Target, the chi subunit of DNA polymerase III from Gammaproteobacteria: MTHATFYMIDETHLAADNDYLLHFACHQAAMSYRQGQKVYILAESKAQAEHIDEYLWQQEPDNFVPHNLIGEGPRGGSPVEIGWPELRHSGRRGILINLSQHAPNFAVTFSQVIDFVPCDEKLKQLARERYKLYRQAGIQLQTATAPDTP

Starting design, an 84-residue minibinder: DDEIEEDLEIVEEAMRRFRAAGSEEEKKAVKRQFRGRLGLILERLAEHGLGREAYSLMSESASDPEEFYEALIVMYEALKKLRQ

Predicted complex (target, then binder):
Amino acid sequence: MTHATFYMIDETHLAADNDYLLHFACHQAAMSYRQGQKVYILAESKAQAEHIDEYLWQQEPDNFVPHNLIGEGPRGGSPVEIGWPELRHSGRRGILINLSQHAPNFAVTFSQVIDFVPCDEKLKQLARERYKLYRQAGIQLQTATAPDTP
Amino acid sequence: DDEIEEDLEIVEEAMRRFRAAGSEEEKKAVKRQFRGRLGLILERLAEHGLGREAYSLMSESASDPEEFYEALIVMYEALKKLRQ
Repeated sequence: MTHATFYMIDETHLAADNDYLLHFACHQAAMSYRQGQKVYILAESKAQAEHIDEYLWQQEPDNFVPHNLIGEGPRGGSPVEIGWPELRHSGRRGILINLSQHAPNFAVTFSQVIDFVPCDEKLKQLARERYKLYRQAGIQLQTATAPDTP
Repeated sequence: DDEIEEDLEIVEEAMRRFRAAGSEEEKKAVKRQFRGRLGLILERLAEHGLGREAYSLMSESASDPEEFYEALIVMYEALKKLRQ
């Protein structure tokens, strides 16, 4: 049974941190890794995936998470893999963090999905469409307010 | 012990490939090719209280490619300590 949480992001989050979404996604990936889960971060673009990759390498050593971009990791992939649309992730993973505007058709293969409702009206409408697609796929849904700090 | 020997082999190969690289583009490609595997090794070293210096060098290597090679040296020495 797949469960998905949509975290609601508002203007105060973005005012405090221009890159709130990326930082929150990376924090969630780190938490999931420390709980023994394998994570796939689906970025919107290759450029965003590369930004996430560099950001994770720049964390304090105690906060480091082993990770790789799709195609660059060890056999079976690191505990955290980062990709973008039209790629296939390595092996089985429990956690999907979806930063893309699309509802990936493979979301049902994960036990947990983390998704977002951005504050921009156009992107918010796309999030509503993802919510509908997940529901149609049998995914259990909930929403939550994103924390003030990521 | 088999994991440590495999880790040493990975680090040695990265060192060899980096030294053989003839251009900045080739050095970047070697770094990209190995970073995922090196990250797993750093996590294992961290479990034993080792590898903090190597991680710092690796993190800073975007601005100075020789820091990547220095990180590999530090990782190699740390892995040898675990083998003892």

The site on the target centers on W57 and the nearby F64, P61 and P66. Around them lie Y33, the acidic D53, E54 and D62, and a loop carrying E72, P74 and P79. The binder meets this surface with its second and third helices. Every structure and effect on binding described here comes from computation rather than experiment. The starting design serves as the first lead.

## Mutant 1

Status of R32→P with L42→F: predicted affinity falls far below the current lead's. In binder helix 2, R32 forms a salt bridge with target E72, and L42 rests against target W57. The mutant has no reliable bound structure. Proline removes the charge and may distort the helix, while phenylalanine may crowd W57, so either change could be responsible.

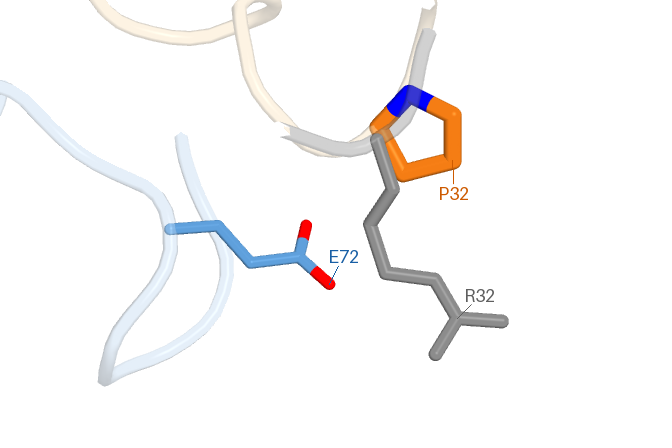
R32→P near target E72, with the old side chain in gray, the new one in orange and the target in blue. Only one of the repeated predictions is pictured each time, with dashes for its possible hydrogen bonds; the text counts only contacts that most of the models share.

## Mutant 2

The M58→L mutant is predicted to be a weaker binder than the current lead. M58, in binder helix 3, lies against target W57, and with leucine the complex cannot be modelled with confidence. Both residues are hydrophobic, which suggests that shape matters: unbranched, flexible methionine may fit the indole ring better than branched leucine.

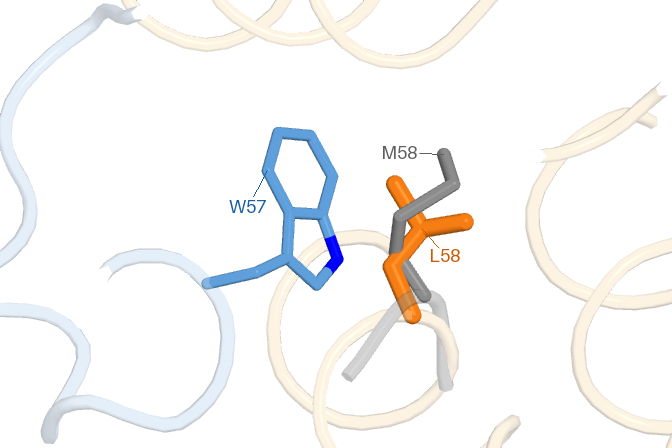
M58→L beside target W57.

## Mutant 3

Following R32→M, L40→S and M58→A, the binder is expected to hold the target much less tightly. No dependable placement emerges. The changes remove the charge that pairs with target E72, the leucine covering target P66, P74 and P79, and most of a side chain touching target W57. Their separate costs are unknown.

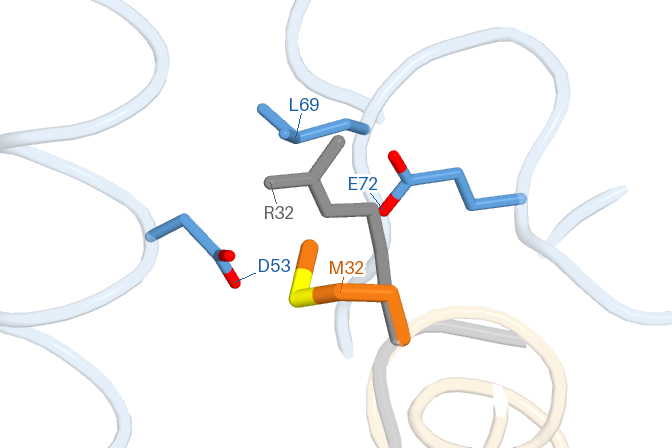
R32→M laid onto the earlier design's pose, with target D53, L69 and E72.

## Mutant 4

Status of G36→S with R52→L: computed affinity drops sharply, and the binding mode becomes uncertain. Binder G36 in helix 2 grazes target H67, N68, E72, P74 and S78, where even a small side chain may lack room. Binder R52 in helix 3 lies on target P61 and pairs with target D62, a salt bridge leucine cannot make.

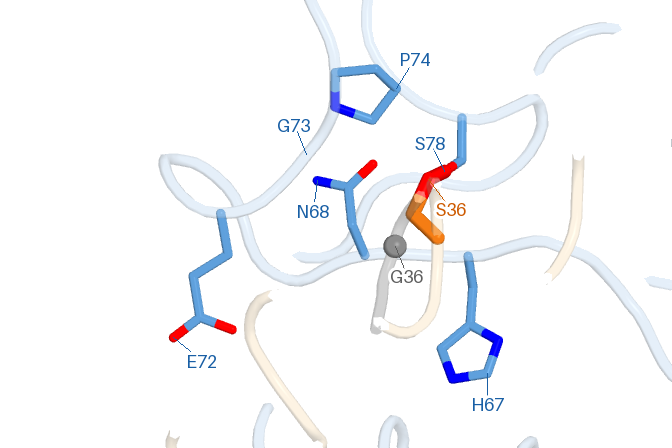
G36→S among target H67, N68, E72, G73, P74 and S78.

## Mutant 5

The mutant combining R35→M, E47→D and V74→E is a much weaker predicted binder than the current lead, with no well-defined complex. In helix 2, binder R35 pairs with target E54 and lies against W57. Binder E47 and V74 make no lasting contact. The lost arginine is the obvious suspect, although a new charge in helix 4 could also disturb the fold.

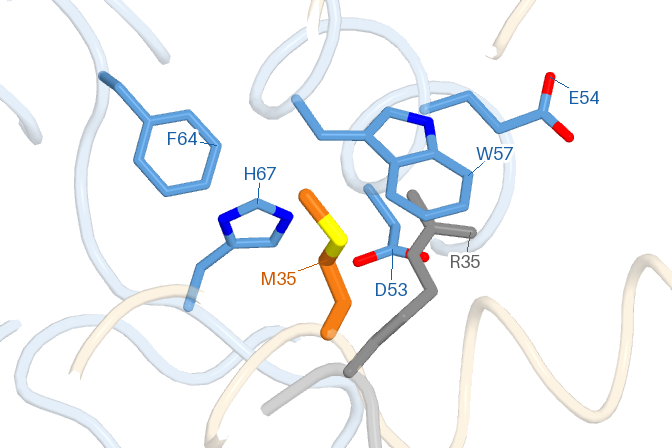
R35→M with target D53, E54, W57, F64 and H67.

## Mutant 6

Following R35→F alone, modelled binding is far weaker, and the binder's position on the target is unresolved. Phenylalanine could in principle stack on target W57, but it cannot pair with target E54. The result suggests that an aromatic ring is no substitute for arginine's reach and positive charge.

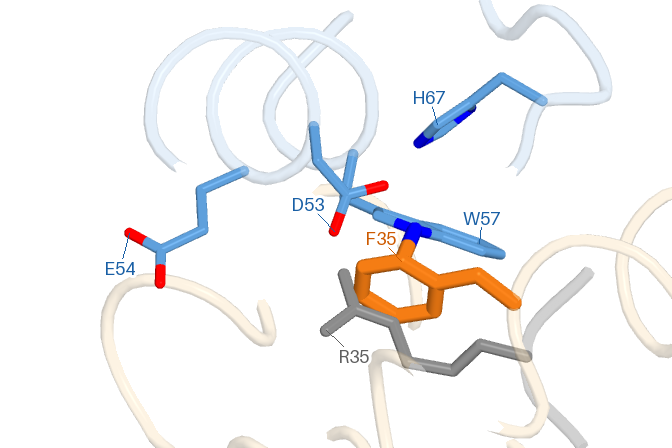
R35→F with target D53, E54, W57 and H67.

## Mutant 7

Status of K31→V with L40→M: predicted affinity rises greatly, and this mutant becomes the current lead. Binder position 31 in helix 2 has no stable contact before or after. M40 keeps the leucine's contacts with target P66 and P79 but leaves P74. Binder R37 also leaves P74, and binder S59 loses its hydrogen bond to the target W57 backbone. These losses do not explain the gain. Flexible methionine may sit more comfortably on the prolines, but neither change is tested alone.

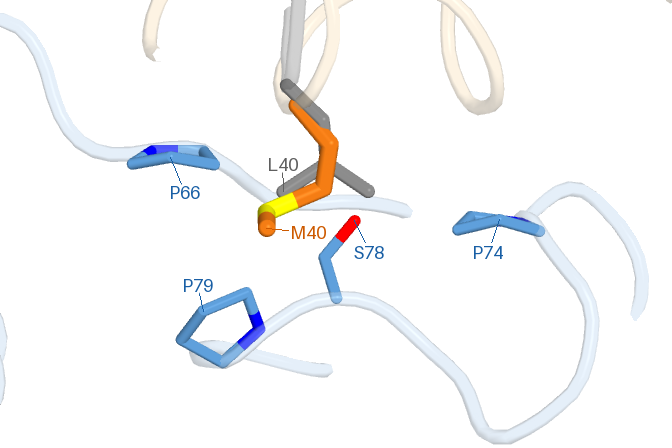
L40→M with target P66, P74, S78 and P79.

## Mutant 8

The R35→G and M58→L mutant, set against the current lead, is computed to bind far more weakly. In the current lead, binder R35 bridges both D53 and E54 of the target and, like binder M58, touches W57. Glycine removes that side chain and tends to loosen helices, while M58→L is already unfavorable alone in the starting design. No trustworthy complex results.

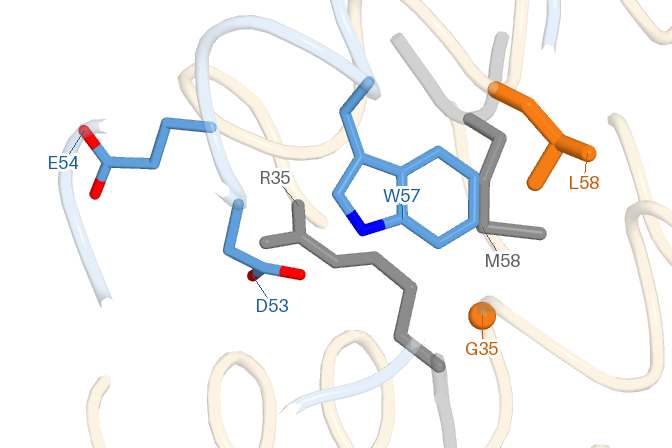
R35→G and M58→L with target D53, E54 and W57.

## Mutant 9

Following R35→M and Y55→L, the binder is predicted to bind much less tightly. M35 contacts target W57, F64 and H67 but forms no salt bridges. In helix 3, L55 keeps target P61 and F64 but loses the tyrosine's hydrogen bonds to the backbone of target W57 and Q59, along with its packing on W57, Q59 and E60.

Binder L42 and M58 also leave W57. Binder V31 moves onto that ring and binder R32 takes over target D53 and E54, but this rearrangement apparently does not compensate.

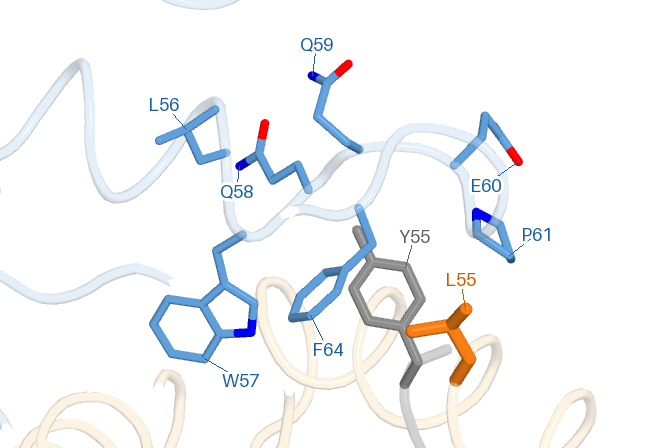
Y55→L with target L56, W57, Q58, Q59, E60, P61 and F64.

## Mutant 10

Status of E9→R: predicted affinity stays about level with the current lead's, and the change is not kept. Position 9 lies in binder helix 1, where neither residue has a lasting target contact. The charge reversal probably occurs too far from the acidic patch to matter.

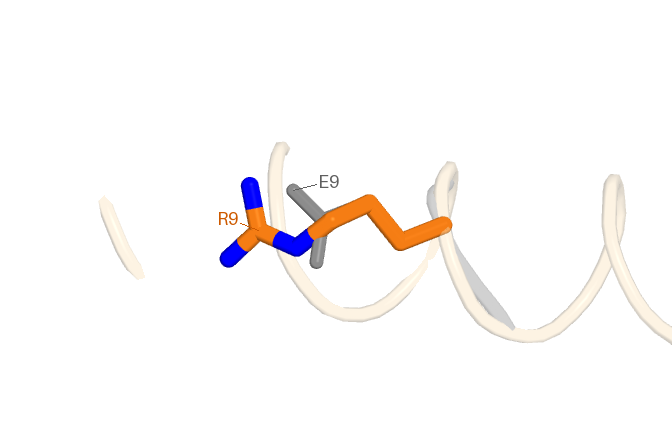
E9→R, with no target residue close enough to be drawn.

## Mutant 11

The I10→L mutant is a roughly equivalent binder by prediction, so the current lead stands. This exchange of similar hydrophobic residues is also in helix 1, and neither side chain engages the target.

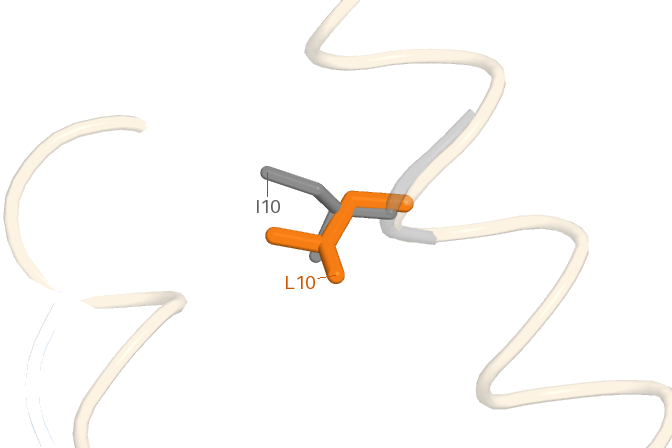
I10→L, with no target residue near enough to show.

## Mutant 12

Following A46→I, the binder is expected to bind more tightly, and this mutant becomes the current lead. Alanine in helix 2 has no steady contact, whereas isoleucine just reaches target P61, D62 and F64. Binder S59 regains its hydrogen bond to the target W57 backbone, while binder Y55 leaves target E60. The larger side chain plausibly extends the hydrophobic edge of the interface.

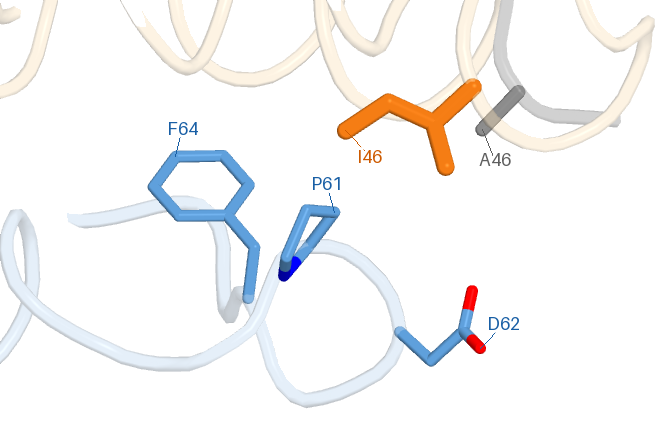
A46→I with target P61, D62 and F64.

## Mutant 13

Status of R32→K with I46→T: computed affinity declines. Binder R32 only brushes target E72 in the current lead, whereas K32 forms salt bridges with target E50 and E72. The smaller, polar T46 loses touch with target P61, D62 and F64, and binder S59 loses its bond to the W57 backbone. The new salt bridges may be worth less than these contacts, though the two changes are not separated.

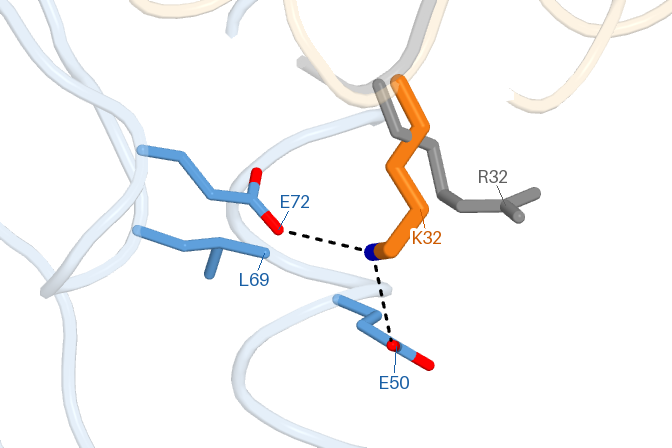
R32→K with target E50, L69 and E72.

## Mutant 14

The E43→P and Y55→T mutant is modelled as a weaker binder than the current lead. Binder E43 in helix 2 hydrogen-bonds to target Y33 and lies against Y33 and P66. Proline touches F64 and P66 but gives up Y33 and may strain the helix. T55 keeps target P61 and F64 but no longer reaches W57 or Q59.

Binder S59 also loses its hydrogen bonds to target W57 and Q58. New contacts from binder M40 to target S78 and binder L42 to target F64 seem too little to offset the losses.

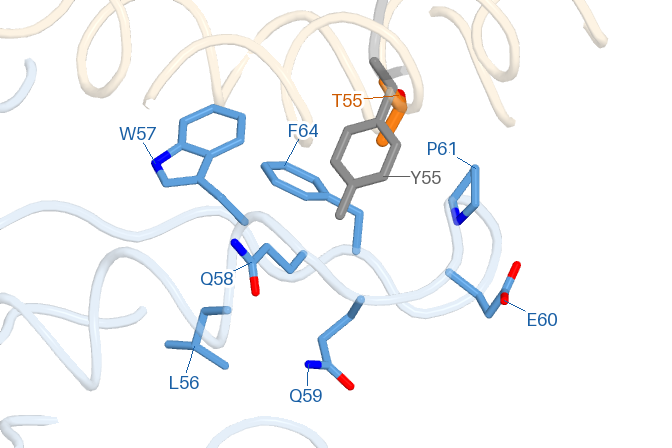
Y55→T with target L56, W57, Q58, Q59, E60, P61 and F64.

## Mutant 15

Following G36→A and S59→R, predicted binding weakens. Binder A36 presses on target N68 and E72, where glycine only skims the loop. In helix 3, R59 lies against target Q58 and keeps the backbone hydrogen bond to it, but loses the serine's bond to the W57 backbone. Binder I46 gains packing on target F64, while binder R35 loses target D53. The added bulk may shift the binder, though neither change is isolated.

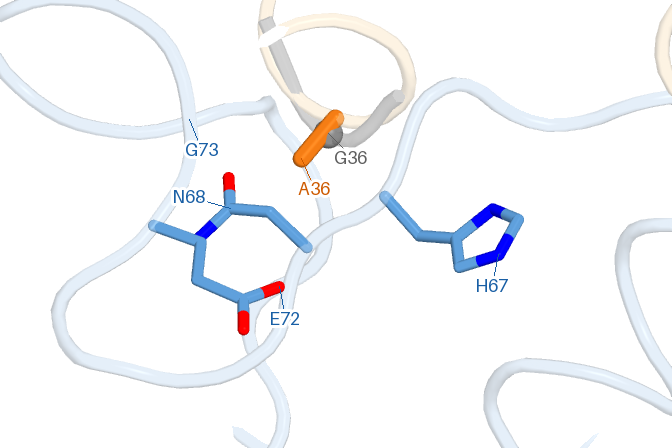
G36→A with target H67, N68, E72 and G73.

## Mutant 16

Status of I10→L, A62→S and E67→K together: predicted affinity improves, making this the current lead. In helix 3, binder S62 adds a hydrogen bond to target E54 where alanine has no steady contact, and binder I46 settles onto target F64. Binder positions 10 and 67, the latter in helix 4, remain off the interface. Since I10→L is neutral in an earlier lead, the serine hydroxyl is a plausible source of the gain, but an indirect effect of K67 remains possible.

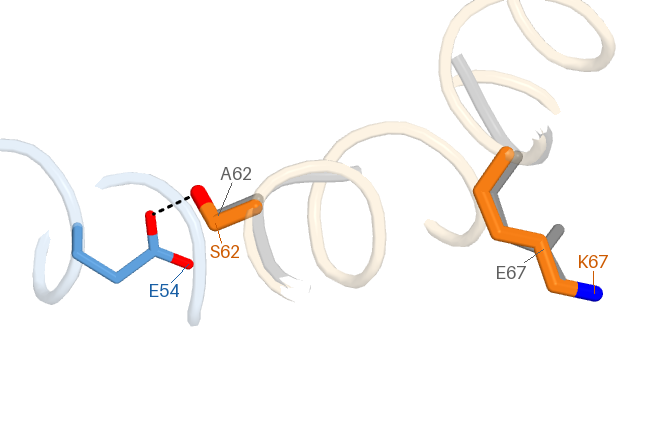
A62→S and E67→K, with target E54.

## Mutant 17

The mutant carrying R35→V, R37→G and G39→F is a far weaker predicted binder, with no reliable docking arrangement. All three changes fall in binder helix 2. Valine cannot pair with target D53 and E54, and glycine removes the side chain that rests on target G73. Phenylalanine may collide with target W57, F64 and P66, which binder G39 already grazes.

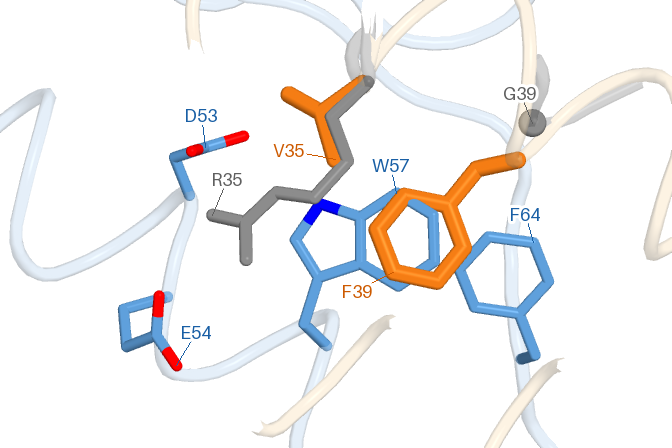
R35→V and G39→F laid onto the earlier design's pose, with target D53, E54, W57 and F64.

## Mutant 18

Following R35→E, the binder is computed to bind far less tightly. E35 still lies against target W57, and binder L42 gains target F64. However, both salt bridges of the arginine disappear, and a negative charge now sits close to target D53. Contact with W57 thus appears insufficient at this position without the positive charge.

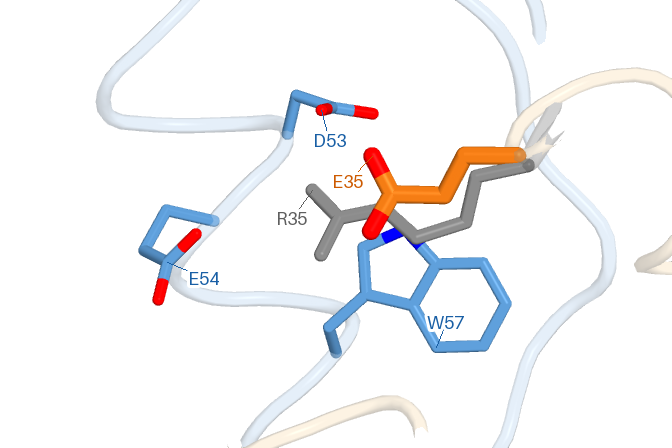
R35→E with target D53, E54 and W57.

## Mutant 19

Status of V31→K, R35→M and M40→Y: predicted affinity is greatly diminished. Binder K31 makes no steady contact, and M35 keeps target W57 but loses D53 and E54. Y40 retains target P79 and trades P66 for P74.

Elsewhere, binder S62 switches from target E54 to Q58, S59 loses its bond to Q58, and I46 leaves P61. Binder R32 gains target E50, and binder Y55 gains target E60. The outcome matches every other replacement of R35, so it says little about tyrosine at position 40.

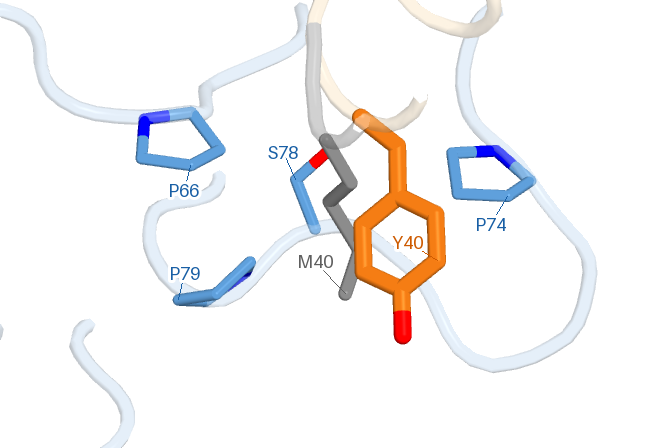
M40→Y with target P66, P74, S78 and P79.

## The resulting design

The best design overall is mutant 16: DDEIEEDLELVEEAMRRFRAAGSEEEKKAVVRQFRGRLGMILERLIEHGLGREAYSLMSESSSDPEKFYEALIVMYEALKKLRQ

It carries I10→L, K31→V, L40→M, A46→I, A62→S and E67→K. It is predicted to bind far more strongly than the starting design, with a confidently modelled interface.

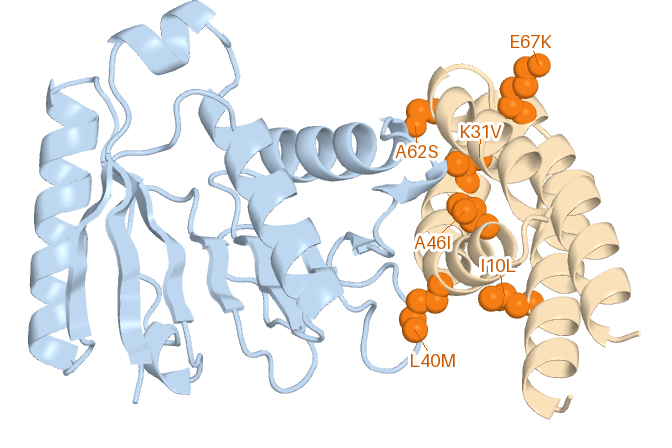
The final complex, with the target in pale blue, the binder in pale orange and the side chains that differ from the start as orange spheres.

## What the target wants

The predictions most clearly favor arginine at binder position 35, where it pairs with target D53 and E54 and lies against W57. Every mutant with a neutral or acidic replacement fares far worse. Binder L42, Y55 and M58 also surround W57. Methionine is preferred to leucine at 58, and tyrosine at 55 supplies both a ring and hydrogen bonds to the target backbone, although its replacements are tested only alongside other changes.

Beyond this center, the models favor hydrophobic side chains at binder positions 40 and 46: methionine on target P66 and P79, and isoleucine on P61 and F64. The rim is polar, with binder E43 bonding to target Y33, R52 to D62, S59 to W57 and Q58, and S62 to E54.

The predictions argue against losing the positive charge at binder position 35. More tentatively, since the evidence comes from combined changes, they disfavor proline in helix 2, added bulk at G36 and G39, and giving up hydrogen bonds to the target backbone around W57.